# Reading the Edits: a Minibinder against a Tat Pathway Signal Sequence Domain Protein

The target is a Tat pathway signal sequence domain protein from *Pararhodobacter*, and the binder is a minibinder of 88 residues. The structures here are computed models, and whether an edit strengthens, weakens or preserves binding is likewise a computed judgment, not a measurement.

Target sequence: MTLLSRCLTLALILAASPATAGPIRLELNALQPQDDACQIVFVAQNDSGADLDRLVLEAVLFDTAGQVAALTLFDLQNLPAARMRVRSFRMAGLACDRIARLLVNGIDSCAPEGPACAAPLALETRVPVEMLQ

Starting binder sequence: MARRRRRRRSSRRARRRSRRRLRRILRRLKRLARLLPSPEESVKAIVNDPDVEEFEEEFKKIAEKKGFELEFEEYGPDYYVLKLRRAQ

## 1. R21S + R28L

Is R21S + R28L harmful or helpful to the complex with the target?

Harmful, by prediction: the mutant ranks below the starting design, which stays the running best. Both edits fall on the binder's helix 1. Ser21 gives up arginine's positive charge and long side chain, while Leu28 swaps charge for grease. Neither the starting design nor the mutant has a trustworthy modelled placement on the target, so no contacts can explain the drop, and the two edits can't be separated.

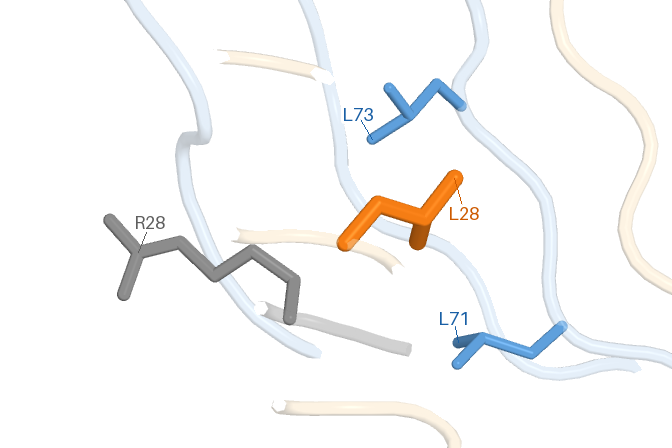
R28L in close-up, with the old side chain gray, the new one orange and the target's Leu71 and Leu73 blue; the old binder is laid onto the new pose. In every panel, a dashed line is a polar contact in that particular model; the text goes by what most predictions agree on, which may be fewer bonds.

## 2. I25M + L29V + Y75H

I25M + L29V + Y75H: good idea or bad idea for binding?

Bad idea; predicted binding drops, and the starting design remains the running best. Met25 and Val29 are on helix 1 and His75 is on strand 2. The first two edits stay greasy but change shape: methionine is longer and more flexible than isoleucine, and valine is smaller than leucine. His75 is smaller and more polar than tyrosine. The model still can't settle how the binder sits, so the cause stays open.

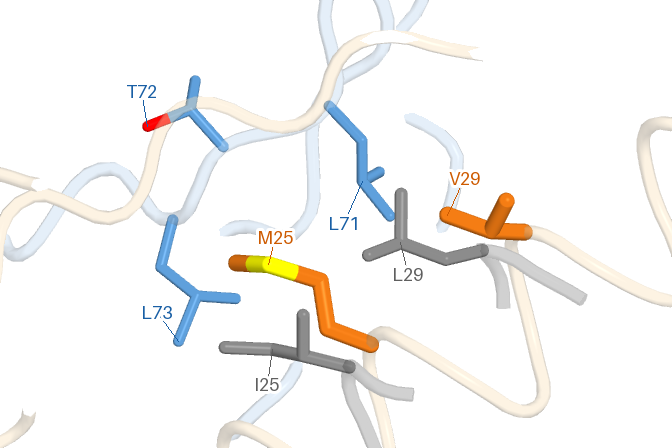
I25M and L29V in close-up, with the target's Leu71, Thr72 and Leu73.

## 3. R21D + Y79I

How does R21D + Y79I change affinity for the target?

It probably lowers it, and the running best is still the starting design. Asp21, on helix 1, replaces a positive charge with a negative one. Ile79, on strand 3, replaces a large aromatic ring carrying a hydroxyl with a smaller, purely greasy side chain. These are both sharp changes in character, but without a reliable placement before or after, the model doesn't show which one matters.

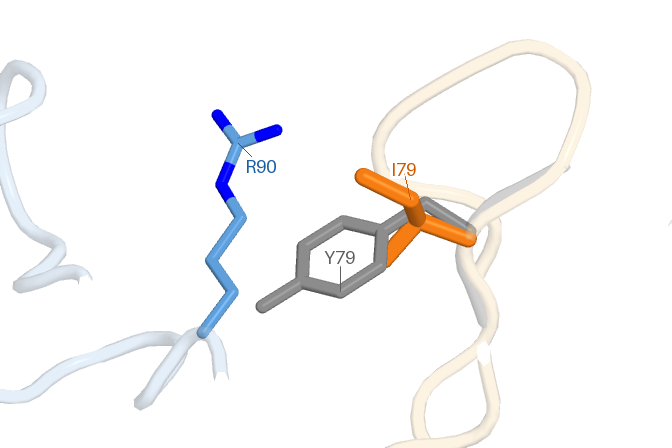
Y79I in close-up beside the target's Arg90, with the old binder laid onto the new pose.

## 4. L32V + I46L + Y75V

Is the L32V + I46L + Y75V mutant worth synthesizing if the goal is tighter binding?

No, it is predicted to bind worse than the starting design, which is kept. Val32 shortens a helix 1 side chain, Leu46 rearranges the same number of carbons on strand 1, and Val75 removes an aromatic ring from strand 2. All three new residues are hydrophobic, so grease alone is evidently not enough here. With no dependable pose on either side, the contacts offer no further reason.

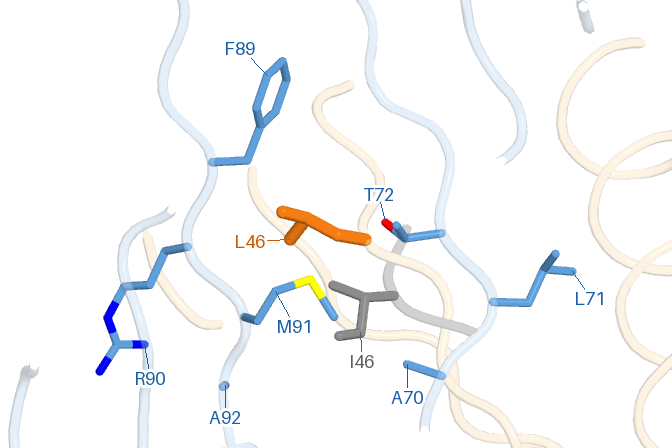
I46L in close-up, with the target's Ala70, Leu71, Thr72, Phe89, Arg90, Met91 and Ala92.

## 5. R28V + K44L

Estimate whether R28V + K44L improves, impairs or maintains binding.

It likely impairs it, so the starting design carries on as the running best. Val28 is on helix 1 and Leu44 on strand 1, and each edit trades a positively charged side chain for a hydrophobic one. The mutant therefore loses two charges at once, along with their ability to form salt bridges or side-chain hydrogen bonds. Whether either loss is the cause can't be read from the models, which place neither version with confidence.

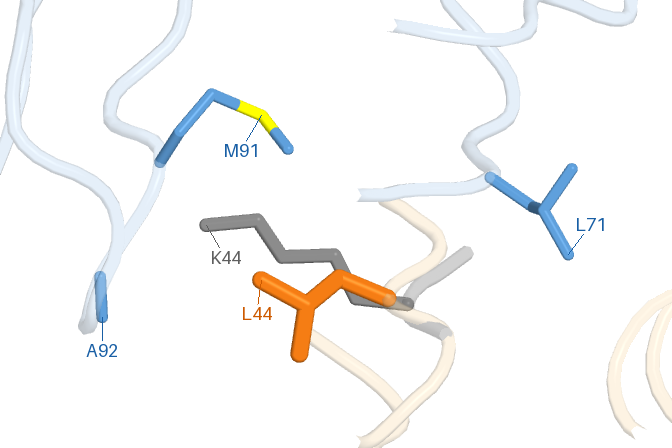
K44L in close-up, with the target's Leu71, Met91 and Ala92; the old binder is laid onto the new pose.

## 6. L32Y + K44V + A45L

True or false: with L32Y + K44V + A45L, the binder no longer binds the target as well as the running best.

True, it is predicted to bind less well, and the starting design is retained. Tyr32 adds an aromatic ring and a hydroxyl to helix 1. On strand 1, Val44 removes a positive charge and Leu45 puts a bulky side chain where a small alanine was. Again no firm placement emerges, so this result condemns the combination, not any single member of it.

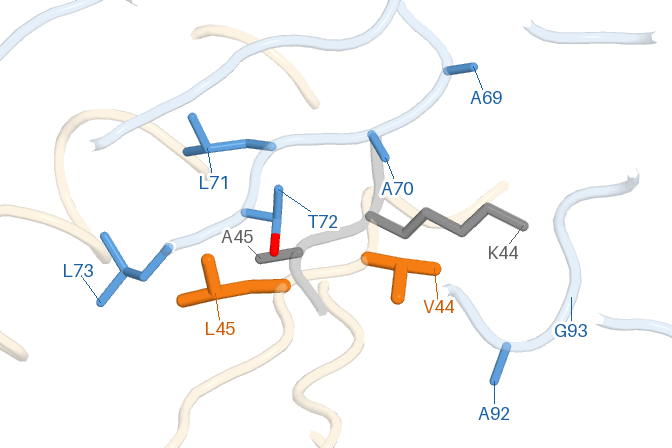
K44V and A45L in close-up, with the target's Ala69, Ala70, Leu71, Thr72, Leu73, Ala92 and Gly93.

## 7. I25F + Y79E

Is I25F + Y79E harmful or helpful to the complex with the target?

Helpful, and by a large predicted margin: this mutant becomes the running best, and both edits carry forward. The model now places the binder with confidence. Phe25, on helix 1, lies against the target's Leu71, Thr72 and Leu73, while Glu79, on strand 3, forms a salt bridge with the target's Arg90. A plausible reason is that a broad aromatic ring suits the greasy patch and a negative charge suits the arginine, though the pair is never split.

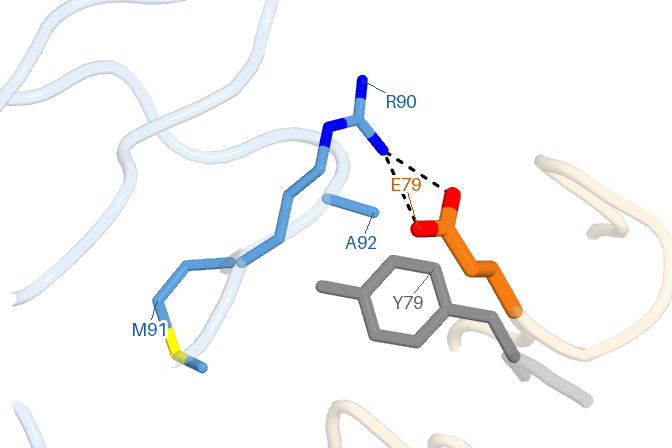
Y79E in close-up, with the target's Arg90, Met91 and Ala92.

## 8. R21K + L36V + A45I

R21K + L36V + A45I: good idea or bad idea for binding?

Bad idea; predicted binding falls a long way, and the I25F + Y79E mutant stays the running best. Before the edits, Arg21 on helix 1 rests on the target's Leu73, Ala45 on strand 1 rests on Leu71, and Leu36, in a loop, only grazes Gln67. Afterwards the confident placement is gone, and these contacts with it. Isoleucine's extra bulk at 45 may be a poor fit, but the other two edits could share the blame.

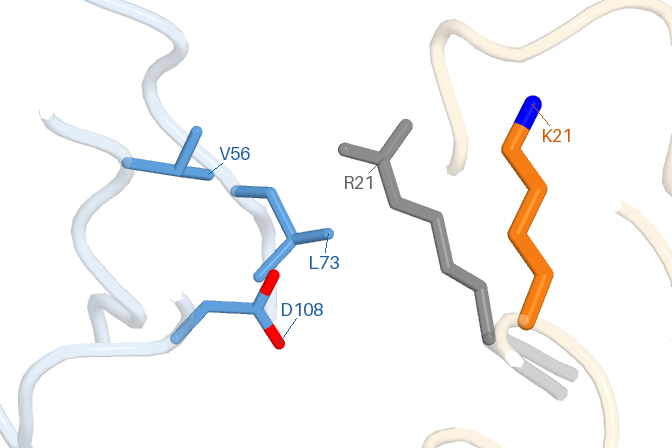
R21K in close-up, with the target's Val56, Leu73 and Asp108; the mutant is laid onto the earlier design's pose.

## 9. F25I + R28K + P37R

How does F25I + R28K + P37R change affinity for the target?

It probably lowers it, so the running best is unchanged. Ile25 still touches the target's Leu73 but loses Leu71 and Thr72, which Phe25 also covered. Lys28 keeps the salt bridge with the target's Glu58 but no longer reaches Leu71. Residue 37, in a loop, has no lasting contact with the target either way. The likeliest reading is lost hydrophobic cover on helix 1, since the charge pairing survives.

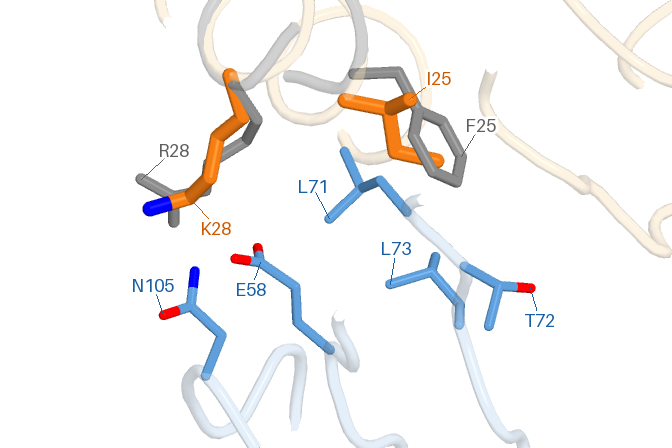
F25I and R28K in close-up, with the target's Glu58, Leu71, Thr72, Leu73 and Asn105.

## 10. K44W + V81S

Is the K44W + V81S mutant worth synthesizing if the goal is tighter binding?

No, it is predicted to bind far worse, and the running best holds its place. In that design Lys44, on strand 1, does several jobs: it lies against the target's Ala70, pairs backbone to backbone with Leu71, and hydrogen-bonds through its side chain to the backbone of Gly93. Val81, on strand 3, covers the target's Ala92. The mutant has no confident placement. Tryptophan can't replace lysine's charge, and serine offers less grease than valine; either could contribute.

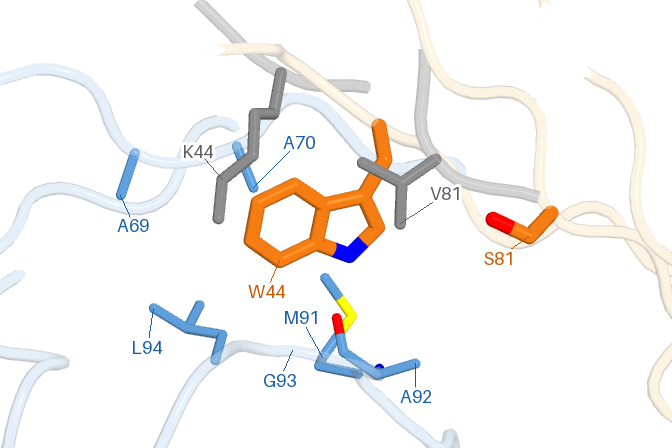
K44W and V81S in close-up, with the target's Ala69, Ala70, Met91, Ala92, Gly93 and Leu94.

## 11. R28F + L32Y + N48M

Estimate whether R28F + L32Y + N48M improves, impairs or maintains binding.

It likely improves it, and all three edits join the running best. Phe28, on helix 1, gives up arginine's salt bridge with the target's Glu58 but settles against Val60, Val68 and Leu71. Tyr32 stays against Val68, as Leu32 did. Met48, on strand 1, loses a faint touch on Arg90. Elsewhere Lys44 gains a backbone pairing with Ala69, while Phe25, Ala45 and Ile46 each lose a contact. Greasy cover from Phe28 may outweigh the lost charge pair, but the edits are not tested apart.

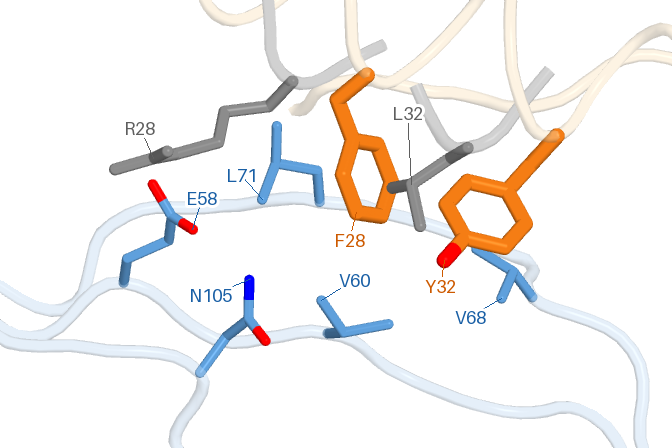
R28F and L32Y in close-up, with the target's Glu58, Val60, Val68, Leu71 and Asn105.

## 12. F28Q + I46W

True or false: with F28Q + I46W, the binder no longer binds the target as well as the running best.

True; predicted binding is far weaker, and the running best keeps Phe28 and Ile46. Gln28 hydrogen-bonds to the target's Glu58 and still touches Leu71, but leaves Val60 and Val68. Trp46, on strand 1, reaches Ala70, Met91, Ala92 and Leu94 and bonds to the backbone of Ala92, yet its own backbone loses Thr72. Nearby, Lys44 loses Ala70 and Val81 loses Ala92. Trp46's size may disturb these neighbors, so its new contacts don't guarantee a gain.

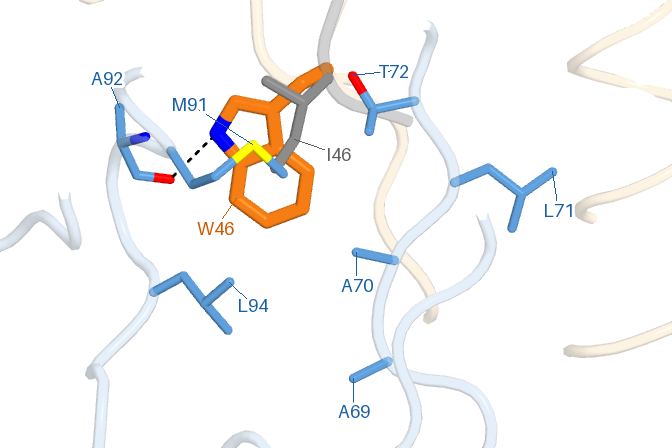
I46W in close-up, with the target's Ala69, Ala70, Leu71, Thr72, Met91, Ala92 and Leu94.

## 13. A45G + K66R

Is A45G + K66R harmful or helpful to the complex with the target?

Helpful, by prediction, and both edits carry forward in a new running best. Their own contacts don't show why: residue 45, on strand 1, merely brushes the target's Leu71 before and after, and residue 66, on helix 2, has no steady contact in either version. The changes are elsewhere. Arg21 gains a salt bridge with the target's Asp75, but Arg17 and Arg21 now sit near the like-charged Arg54, and Arg24 loses its salt bridge with Glu58. Phe28 also leaves Val68, and Lys44 its backbone bond with Ala69.

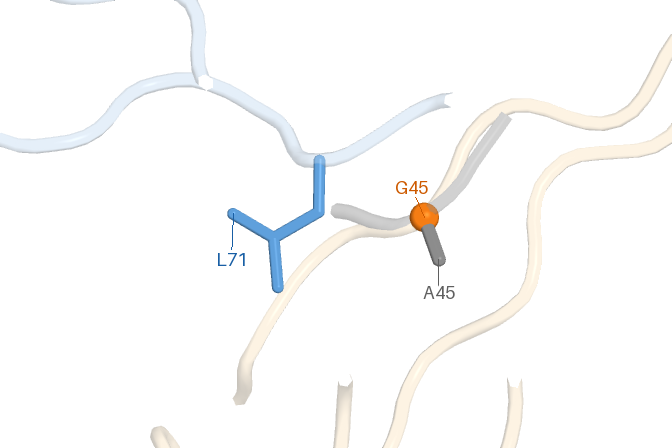
A45G in close-up beside the target's Leu71.

## 14. M1R + I62L

M1R + I62L: good idea or bad idea for binding?

Neither, really. Predicted binding holds steady, and the running best is kept without these edits. Arg1 adds a positive charge in a loop at the start of the chain, and Leu62 swaps one greasy side chain for another of the same size on helix 2. Neither position has a lasting contact with the target before or after, which fits the flat result.

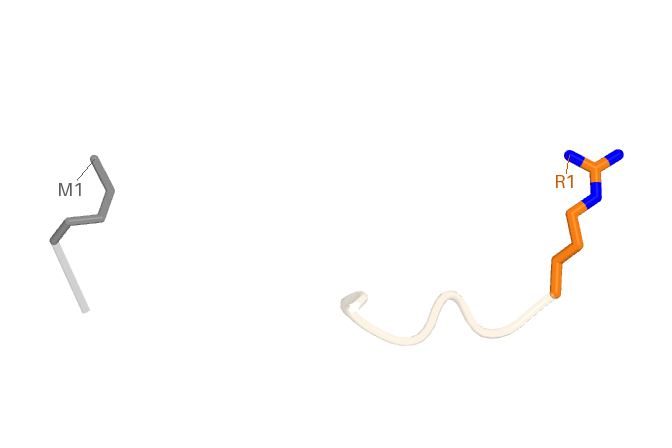
M1R in close-up, with the old binder laid onto the new pose and no target residue close enough to be drawn.

## 15. R5F + I62L + E69K

How does R5F + I62L + E69K change affinity for the target?

It probably lowers it a great deal, so the running best stands. None of the three positions touches the target steadily beforehand: residue 5 is in a loop, 62 on helix 2 and 69 on strand 2. Even so, the mutant loses its confident placement. I62L looks harmless alongside M1R, which shifts suspicion toward Phe5, which drops a positive charge, or Lys69, which reverses a negative one. The contacts can't say which.

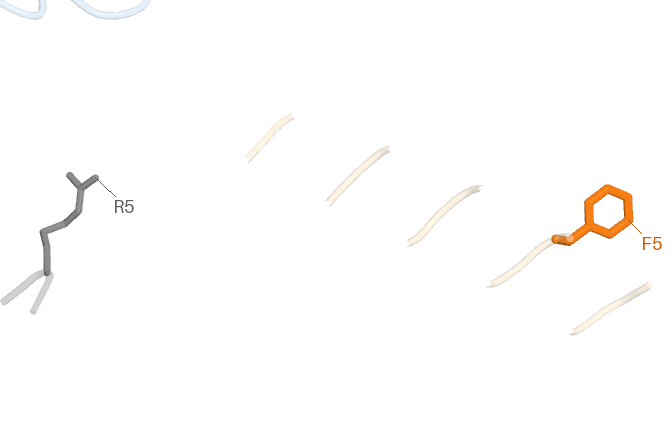
R5F in close-up, with the mutant laid onto the earlier design's pose and no target residue close enough to be drawn.

## 16. S38K + E53D

Is the S38K + E53D mutant worth synthesizing if the goal is tighter binding?

Probably not; predicted binding looks unchanged, and the running best stays as it is. Lys38 puts a long, charged side chain in a loop, and Asp53 shortens a negative side chain on helix 2 without changing its charge. Neither residue meets the target in a lasting way, before or after, so there is little at the interface for them to alter.

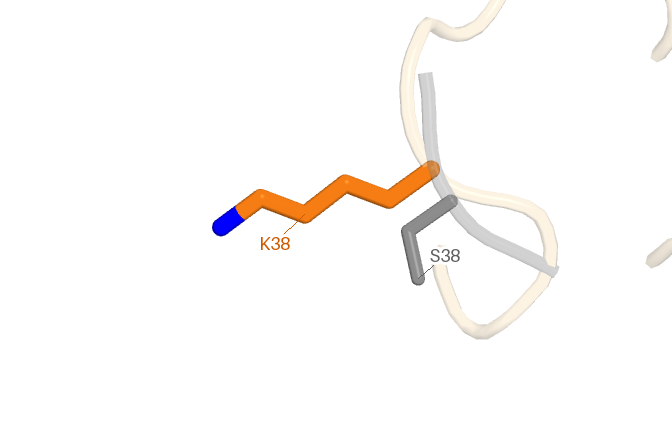
S38K in close-up, with no target residue close enough to be drawn.

## 17. F25Q + E79W

Estimate whether F25Q + E79W improves, impairs or maintains binding.

It likely impairs it severely, and the running best keeps Phe25 and Glu79. Phe25 covers the target's Leu71, Thr72 and Leu73, while Glu79 lies against Arg90 and forms a salt bridge with it. The mutant has no confident placement. Glutamine is polar where the target is mostly greasy, and tryptophan carries no charge to pair with arginine. Both losses plausibly hurt, in proportions the model can't give.

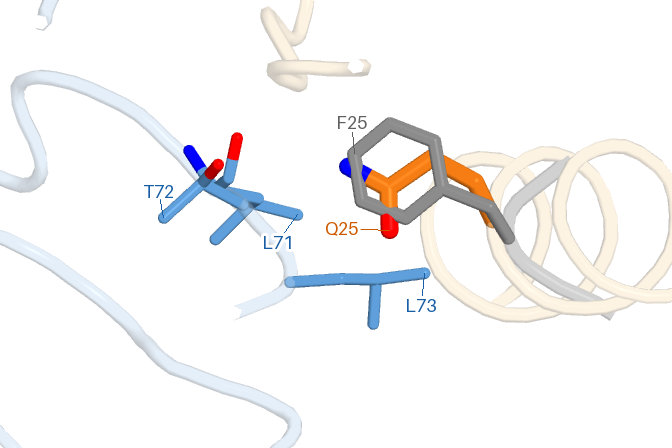
F25Q in close-up, with the target's Leu71, Thr72 and Leu73; the mutant is laid onto the earlier design's pose.

## What this target wants from a binder

The overall best is the A45G + K66R mutant, which carries I25F + R28F + L32Y + A45G + N48M + K66R + Y79E relative to the start and is predicted to bind far better.

Final binder sequence: MARRRRRRRSSRRARRRSRRRLRRFLRFLKRYARLLPSPEESVKGIVMDPDVEEFEEEFKKIAEKRGFELEFEEYGPDEYVLKLRRAQ

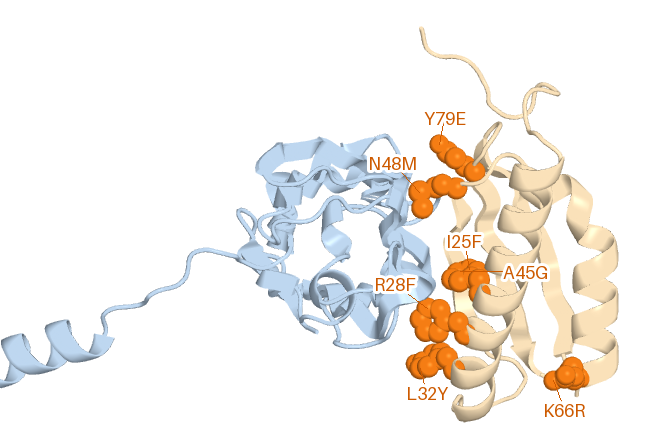
The whole final complex, with the target pale blue, the binder pale orange and the side chains that differ from the start shown as orange spheres.

The predictions favor a greasy face on helix 1 set against the target's Leu71 and its neighbors. Position 25 does best with phenylalanine; isoleucine, methionine and glutamine all appear in weaker mutants. Position 28 also favors phenylalanine, while leucine, valine, lysine and glutamine fare worse in their combinations, so neither grease nor polarity alone is the rule. Tyrosine at 32 has a mixed record, losing in one set of edits and winning in another.

On strand 1, the predictions favor keeping Lys44, which bonds to the backbone of the target's Leu71 and Gly93; leucine, valine and tryptophan all accompany losses. Position 45 seems to want a small residue, with glycine favored over alanine and the bulkier leucine and isoleucine in losing mutants. Ile46 is best left alone, since leucine and tryptophan both come with losses. Met48 ends up against the target's Phe89 and Met91.

Charge matters at the edges. Glu79 suits the target's Arg90, and isoleucine and tryptophan there do worse. Arg21 meets Leu73 and Asp75, and serine, aspartate and lysine all appear in weaker mutants. More positive charge near the target's Arg54 looks unwise, though no edit tests that directly.

Val81 and Tyr75 cover the loop around the target's Ala92, and their replacements only appear in losing combinations. Positions 1, 38, 53 and 62 tolerate the changes tried, but distance from the target is no guarantee of safety, as R5F + I62L + E69K shows. Because every mutant combines edits, each of these preferences is a lead to test one residue at a time.